# Side-chain swaps in a minibinder for a cyanobacterial transcriptional regulator

An isoleucine on one of the target's strands sits at the heart of this site, meeting both a helix and a strand of the binder. The target is a transcriptional regulator from Cyanobacteriota.

Target sequence: MRSGQQPRTTIFFGIIIMSSSFSQGMVVTIICEAVLQERLIKLLQALNVSGYTIIPAQGAGSHGKRMGDMAGYNTNIEVKTIVTPEISDQLLEKLKQFQGSHALIAFRQKVEGLFD

Starting minibinder, 71 residues: PPRRLSVHLVPNEDPDEPRFAVEAEDGALPVGSANDEAEAIATAERLIRENAESVLRRFGNGVLVEIVLDD

Backbone model:
Amino acid sequence: MRSGQQPRTTIFFGIIIMSSSFSQGMVVTIICEAVLQERLIKLLQALNVSGYTIIPAQGAGSHGKRMGDMAGYNTNIEVKTIVTPEISDQLLEKLKQFQGSHALIAFRQKVEGLFD
Amino acid sequence: PPRRLSVHLVPNEDPDEPRFAVEAEDGALPVGSANDEAEAIATAERLIRENAESVLRRFGNGVLVEIVLDD
Repeated sequence: MRSGQQPRTTIFFGIIIMSSSFSQGMVVTIICEAVLQERLIKLLQALNVSGYTIIPAQGAGSHGKRMGDMAGYNTNIEVKTIVTPEISDQLLEKLKQFQGSHALIAFRQKVEGLFD
Repeated sequence: PPRRLSVHLVPNEDPDEPRFAVEAEDGALPVGSANDEAEAIATAERLIRENAESVLRRFGNGVLVEIVLDD
């Protein structure tokens, strides 16, 4: 007797989005000086983080900073990614090593729920 | 060592309006408000972005913020 109905799963190529892993993840946002971008990307890669975005992040007068002068030292980036709680802990622990001559603020929040 | 701060999304129990207050530890950010959880998270992120320089100046070059939904 077949009556269980197929799961409510939309499956396309290779990735099953119905997984509940996103219901227990962390969104980590890192705002730092752009000069740290290469080091931060290497850190994300070392932690096997494959999905992240990087956008410019600027204070007041965001269009006023020139490219090509010392502005690179004053220009900020924002990196956002969604990771497991374990990777977020490792990421934040490793970010402590970025302190020193460069400013960094990171924040995270728990993500739960199912994709709609 | 980097400073850890919490930003709390505090539910408002007013029955007429489901709302959140957005409140940072140690007064690190201005107080915000929001009408639902998604807006509260967005407000916390906006306040952190808008005030990141002052937070870093006050609390050190590295600040790790946890956005926490209170019960």

That isoleucine is target I105. The binder's fourth strand pairs with the target backbone at L104, A106 and R108, while its first helix covers target I105 and F107 and reaches E78 and K80. All structures and outcomes here are computed predictions, untested by experiment.

## 1. L56->H

Q: How should L56->H affect complex formation?

A: Complex formation is predicted to be favoured, and this candidate becomes the current lead. Histidine keeps the helix leucine's contacts with target L104 and I105 and adds A103, which binder N61 now touches too. The broader packing may explain the gain.

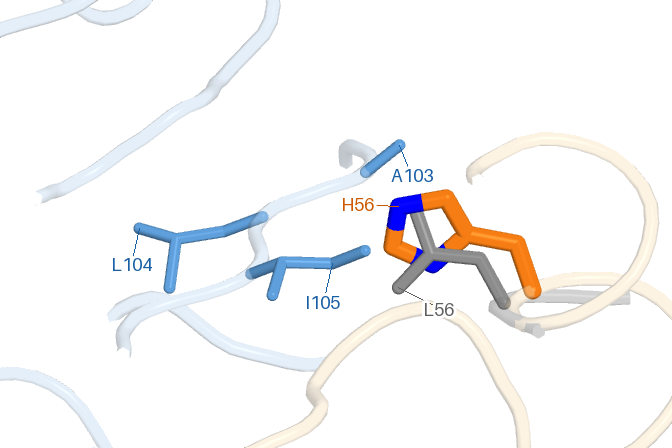
L56->H, with the old side chain gray, the new one orange and target A103, L104 and I105 blue. The close-ups each come from a single predicted structure, whose polar contacts are dashed; the description keeps to bonds found in a majority of the models.

## 2. E66->D

Q: What happens to binding with E66->D?

A: Predicted binding improves, so D66 joins H56 in the current lead. Both acids form a salt bridge from the fourth strand to target R108, but the shorter aspartate gives up packing against it. The contacts do not explain the gain.

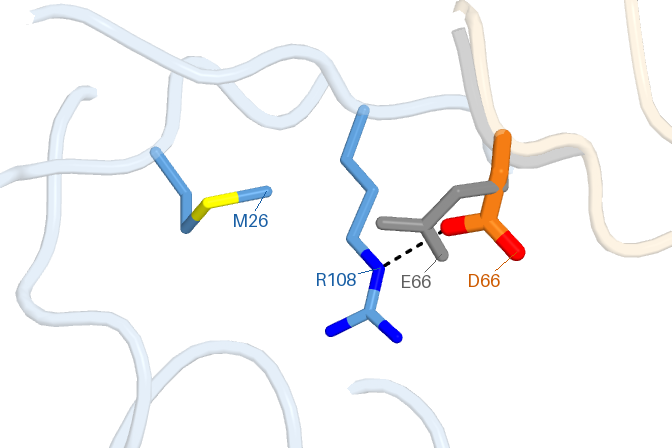
E66->D with target M26 and R108.

## 3. N61->Q

Q: Is binding impaired, preserved or enhanced by N61->Q?

A: It is predicted to be severely impaired, and the swap is dropped. This loop position keeps its backbone hydrogen bond to target L104 but stops resting against H102 and A103. Glutamine's extra carbon may spoil a close fit.

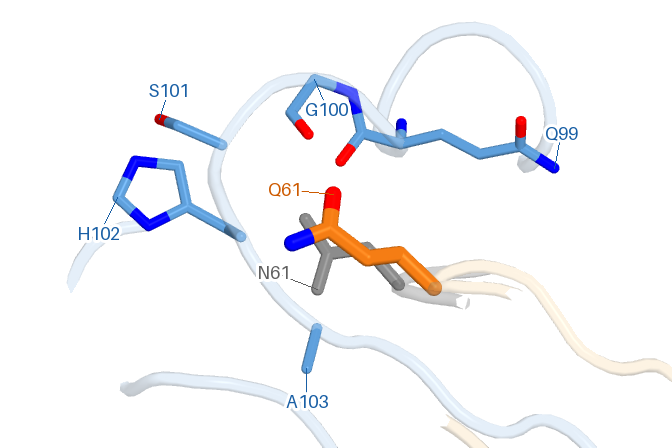
N61->Q with target Q99 through A103.

## 4. H56->A

Q: What does H56->A mean for target engagement?

A: Much weaker engagement is expected, so H56 stays. Histidine reaches from the helix to target A103, L104 and I105, whereas the alanine candidate has no reliable placement. A methyl group is probably too small to cover this patch.

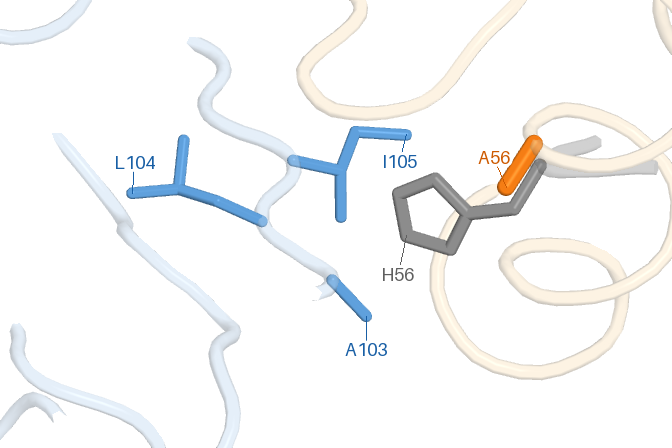
H56->A with target A103, L104 and I105.

## 5. R49->W

Q: How should complex formation respond to R49->W?

A: It is predicted to be strongly disfavoured, and the current lead stands. The helix arginine touches target I31 and forms a salt bridge with E78, despite the nearby positive K80. With tryptophan, no convincing complex emerges. Lost charge, added bulk or both could be responsible.

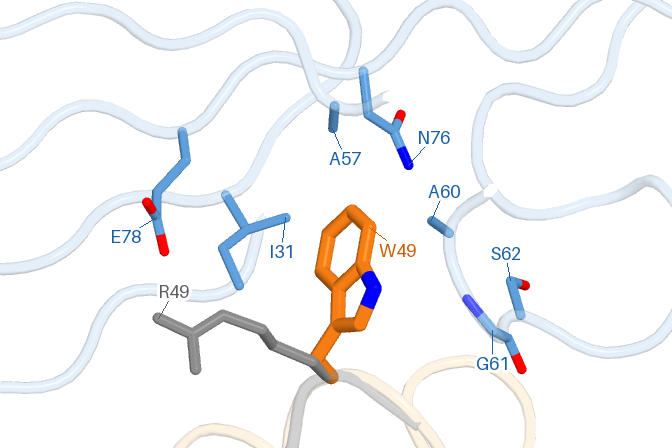
R49->W with target residues including I31, S62 and E78.

## 6. L64->E

Q: What happens to binding if we go with L64->E?

A: Predicted binding gets weaker, so L64 stays. This strand leucine lies against target L92, which glutamate only grazes. The binder shifts, and its V65 loses a backbone hydrogen bond to target R108, although its E45 gains a hydrogen bond to target Q109. A charge probably suits this nonpolar spot poorly.

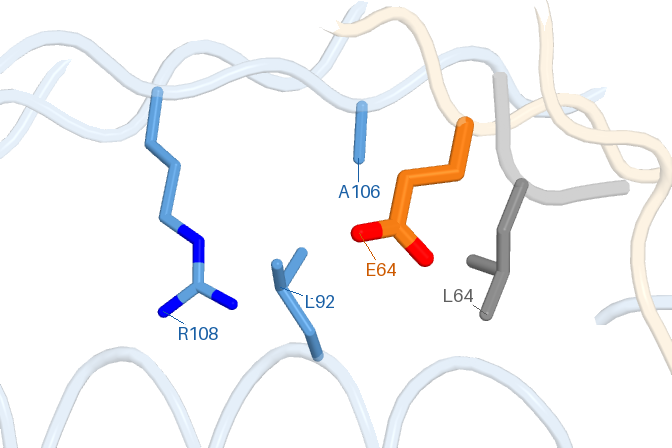
L64->E with target L92, A106 and R108.

## 7. R49->Y

Q: Does R49->Y enhance, preserve or impair binding?

A: It greatly impairs modelled binding and is set aside. The candidate cannot be placed with confidence. Tyrosine could in principle replace arginine's packing against target I31, but it cannot form the salt bridge to E78, a likely cost.

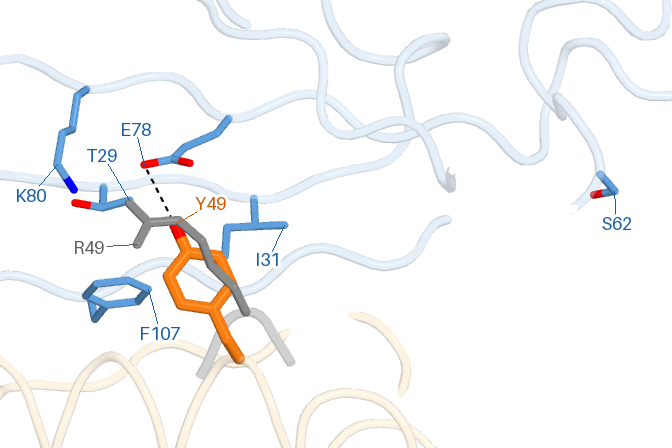
R49->Y with target residues including I31, E78 and K80.

## 8. R49->M

Q: What is the consequence of R49->M for engagement?

A: Far weaker engagement is predicted, so R49 stays. Methionine still touches target I31 but loses the bridge to E78, which now has binder E45's negative charge close by. Elsewhere, binder R3 gains contact with target Q99, while binder P2 and N61 leave target K96 and H102, respectively. Packing without positive charge seems insufficient here.

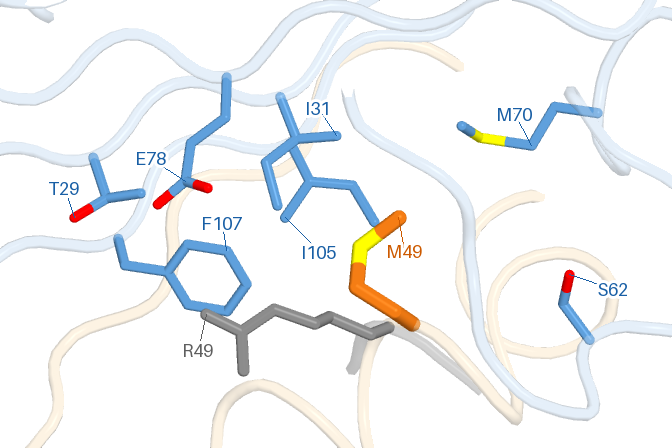
R49->M with target residues including I31, E78 and F107.

## 9. I67->L

Q: How should I67->L affect complex formation?

A: Complex formation is predicted to be heavily disfavoured, and I67 is kept. On the fourth strand, isoleucine contacts target F107 and hydrogen-bonds to R108, backbone to backbone. Leucine loses both and touches target Q109 instead. Isoleucine's branch near the backbone favours strands and may help hold the pairing.

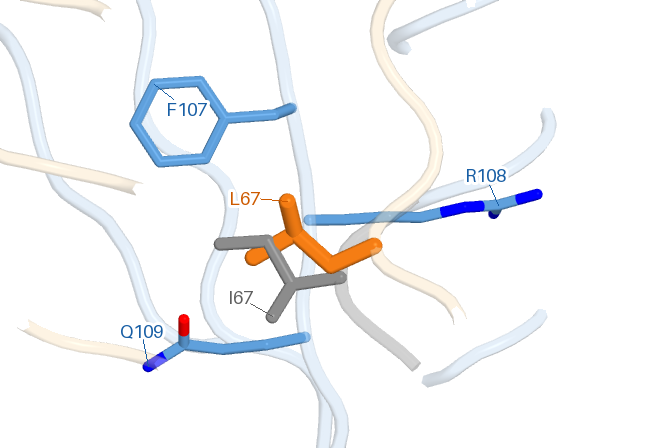
I67->L with target F107, R108 and Q109.

## 10. I48->Q

Q: What does I48->Q do to binding?

A: Predicted binding falls sharply, leaving the current lead unchanged. The helix isoleucine sits against target I105 and F107, while the glutamine candidate finds no dependable bound arrangement. Burying a polar amide on these nonpolar side chains is probably costly.

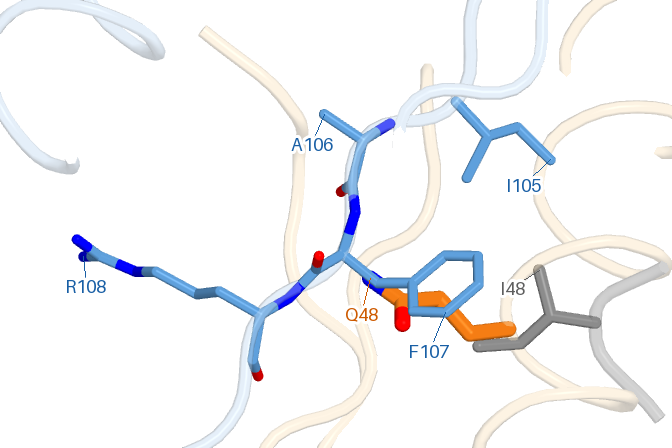
I48->Q laid onto the earlier design's pose, with target I105 through R108.

## 11. I48->F

Q: Is binding enhanced, preserved or impaired by I48->F?

A: It is predicted to be badly impaired, so I48 stays. How this candidate would sit on the target is unresolved. Phenylalanine is nonpolar, but its ring may not fit where isoleucine meets target I105 and F107, suggesting that shape matters too.

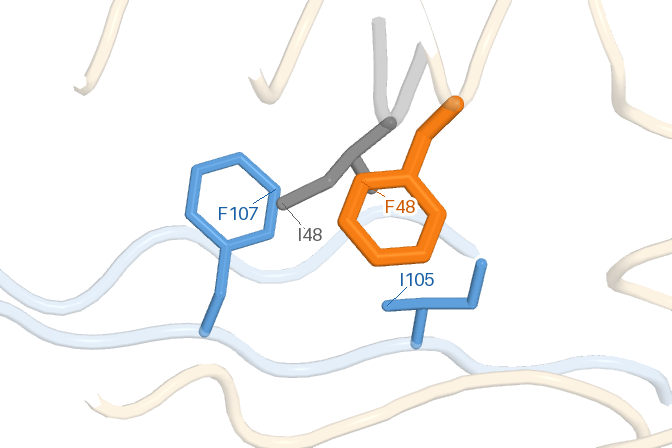
I48->F laid onto the earlier design's pose, with target I105 and F107.

## 12. P2->R

Q: What does P2->R mean for engagement?

A: Weaker engagement is expected, and P2 is retained. From the binder's opening loop, proline contacts target K96 and Q99, whereas arginine only brushes Q99. A flexible, positive side chain may settle poorly beside the lysine.

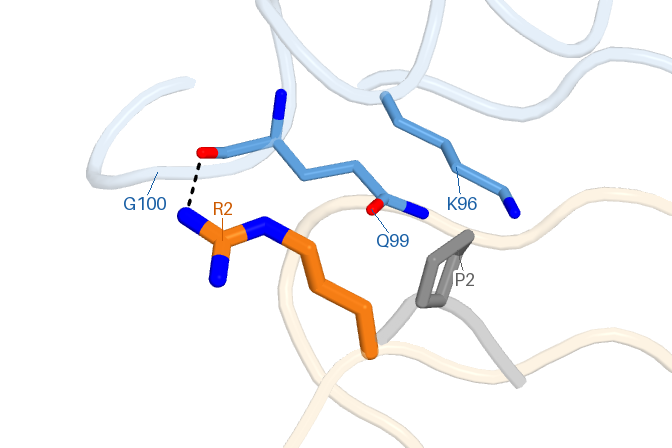
P2->R with target K96, Q99 and G100.

## 13. D66->W

Q: How should complex formation respond to D66->W?

A: It is predicted to be strongly disfavoured, so D66 stays. No trustworthy complex results. Both aspartate and glutamate at this strand position pair with target R108, and a bulky neutral ring presumably cannot replace that attraction.

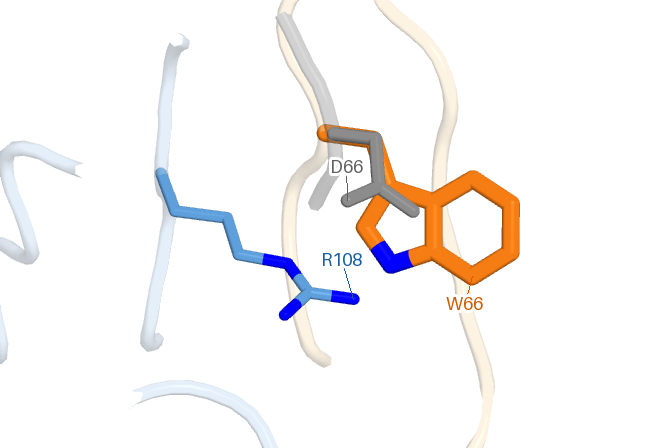
D66->W laid onto the earlier design's pose, with target R108.

## 14. A52->P

Q: What happens to binding with A52->P?

A: Modelled binding gets much weaker, and the swap is dropped. Alanine only skims target I105, yet with proline the binder's placement becomes uncertain. Proline lacks the backbone hydrogen that a helix needs, so it may distort the helix carrying binder I48, R49 and H56.

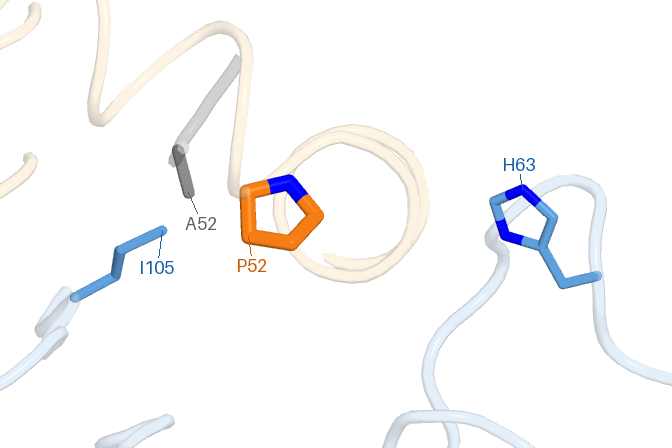
A52->P with target H63 and I105.

## 15. V63->W

Q: Does V63->W impair, preserve or enhance binding?

A: It severely impairs predicted binding, so V63 remains. Tryptophan keeps the strand's backbone bonds to target L104 and A106 and adds packing against I105. Binder N61 loses its backbone bond to target L104, while binder G62 gains bonds to target L104 and Q99. These contacts do not readily explain so large a loss.

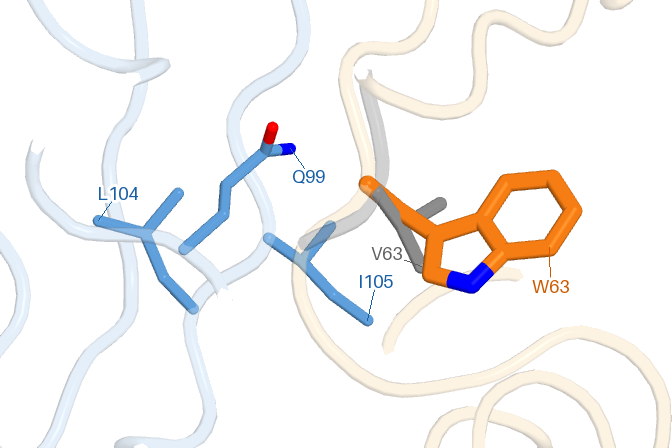
V63->W with target Q99, L104 and I105.

## 16. R49->E

Q: What is the consequence of R49->E for engagement?

A: Far weaker engagement is predicted, and the current lead holds. The candidate has no well-defined position on the target. Reversing the charge probably turns arginine's attraction to target E78 into repulsion, which the neighbouring K80 apparently cannot offset.

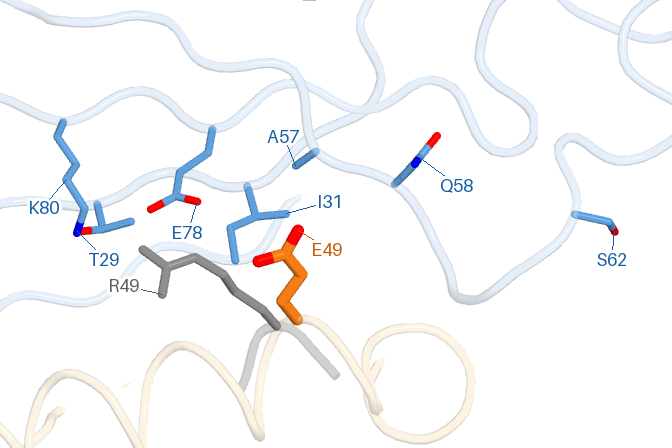
R49->E with target residues including I31, E78 and K80.

## 17. H56->D

Q: How should H56->D affect complex formation?

A: Complex formation is predicted to be greatly disfavoured, so H56 is kept. No reliable bound structure emerges. Aspartate is short and charged, and likely a poor match for target L104 and I105, which both leucine and histidine reach.

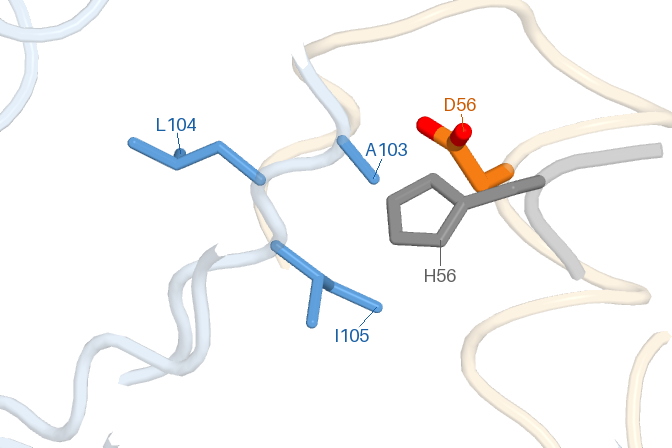
H56->D with target A103, L104 and I105.

## 18. G62->I

Q: What happens to binding if we go with G62->I?

A: Predicted binding improves, and this candidate becomes the current lead. Glycine, on the fourth strand, makes only glancing contact with target Q99 and L104. Isoleucine nestles against target F98 and L104, plausibly filling unused nonpolar space. Binder L64 also reaches target L95, and binder E45 gains a hydrogen bond to target Q109.

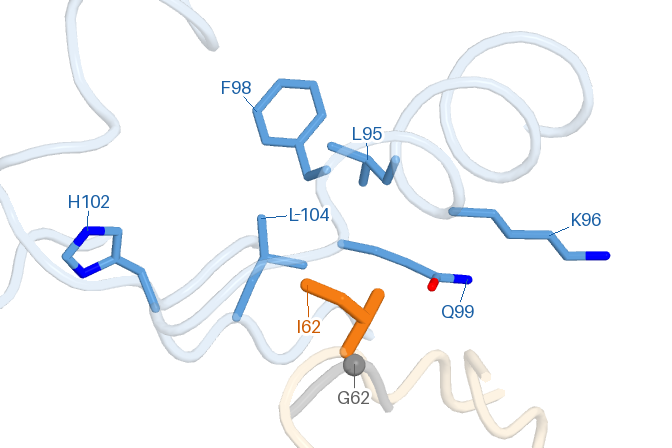
G62->I with target residues including L95, F98 and L104.

## What this target wants from a binder

The best design carries L56->H, E66->D and G62->I. It is predicted to bind far better than the start, with a confidently modelled interface.

Final sequence: PPRRLSVHLVPNEDPDEPRFAVEAEDGALPVGSANDEAEAIATAERLIRENAESVHRRFGNIVLVDIVLDD

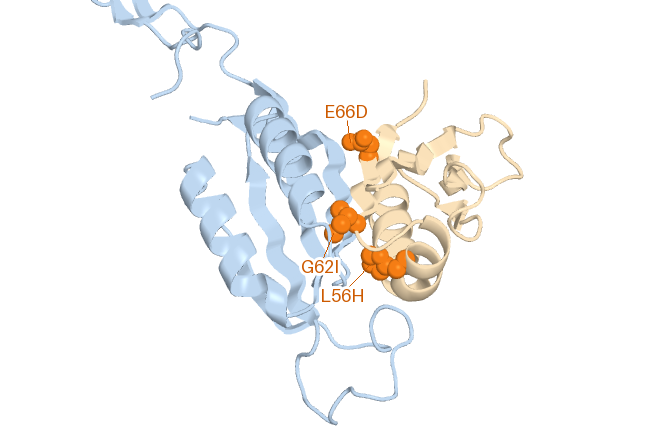
The final complex, with the target pale blue, the binder pale orange and side chains that differ from the start as orange spheres.

The predictions favour backbone pairing from binder N61, V63, V65 and I67 to target L104, A106 and R108, flanked by well-fitted nonpolar side chains. Binder I48 and V65 cover target I105 and F107, binder I62 meets target F98 and L104, and binder L64 meets target L92 and L95. Histidine is the best residue tried at binder position 56, spanning target A103 to I105, and proline is preferred to arginine at position 2.

They also favour complementary charges: binder R49 opposite target E78, and an acid, preferably aspartate, at binder position 66 opposite target R108. Binder E45 pairs with target K80, though no swap tests it.

The predictions argue against removing the charges at binder positions 49 and 66, putting polar groups at 48 or 64, shortening 56, or placing proline in the helix at 52. They also disfavour large aromatic rings at 48 and 63, and even the conservative-looking N61->Q and I67->L.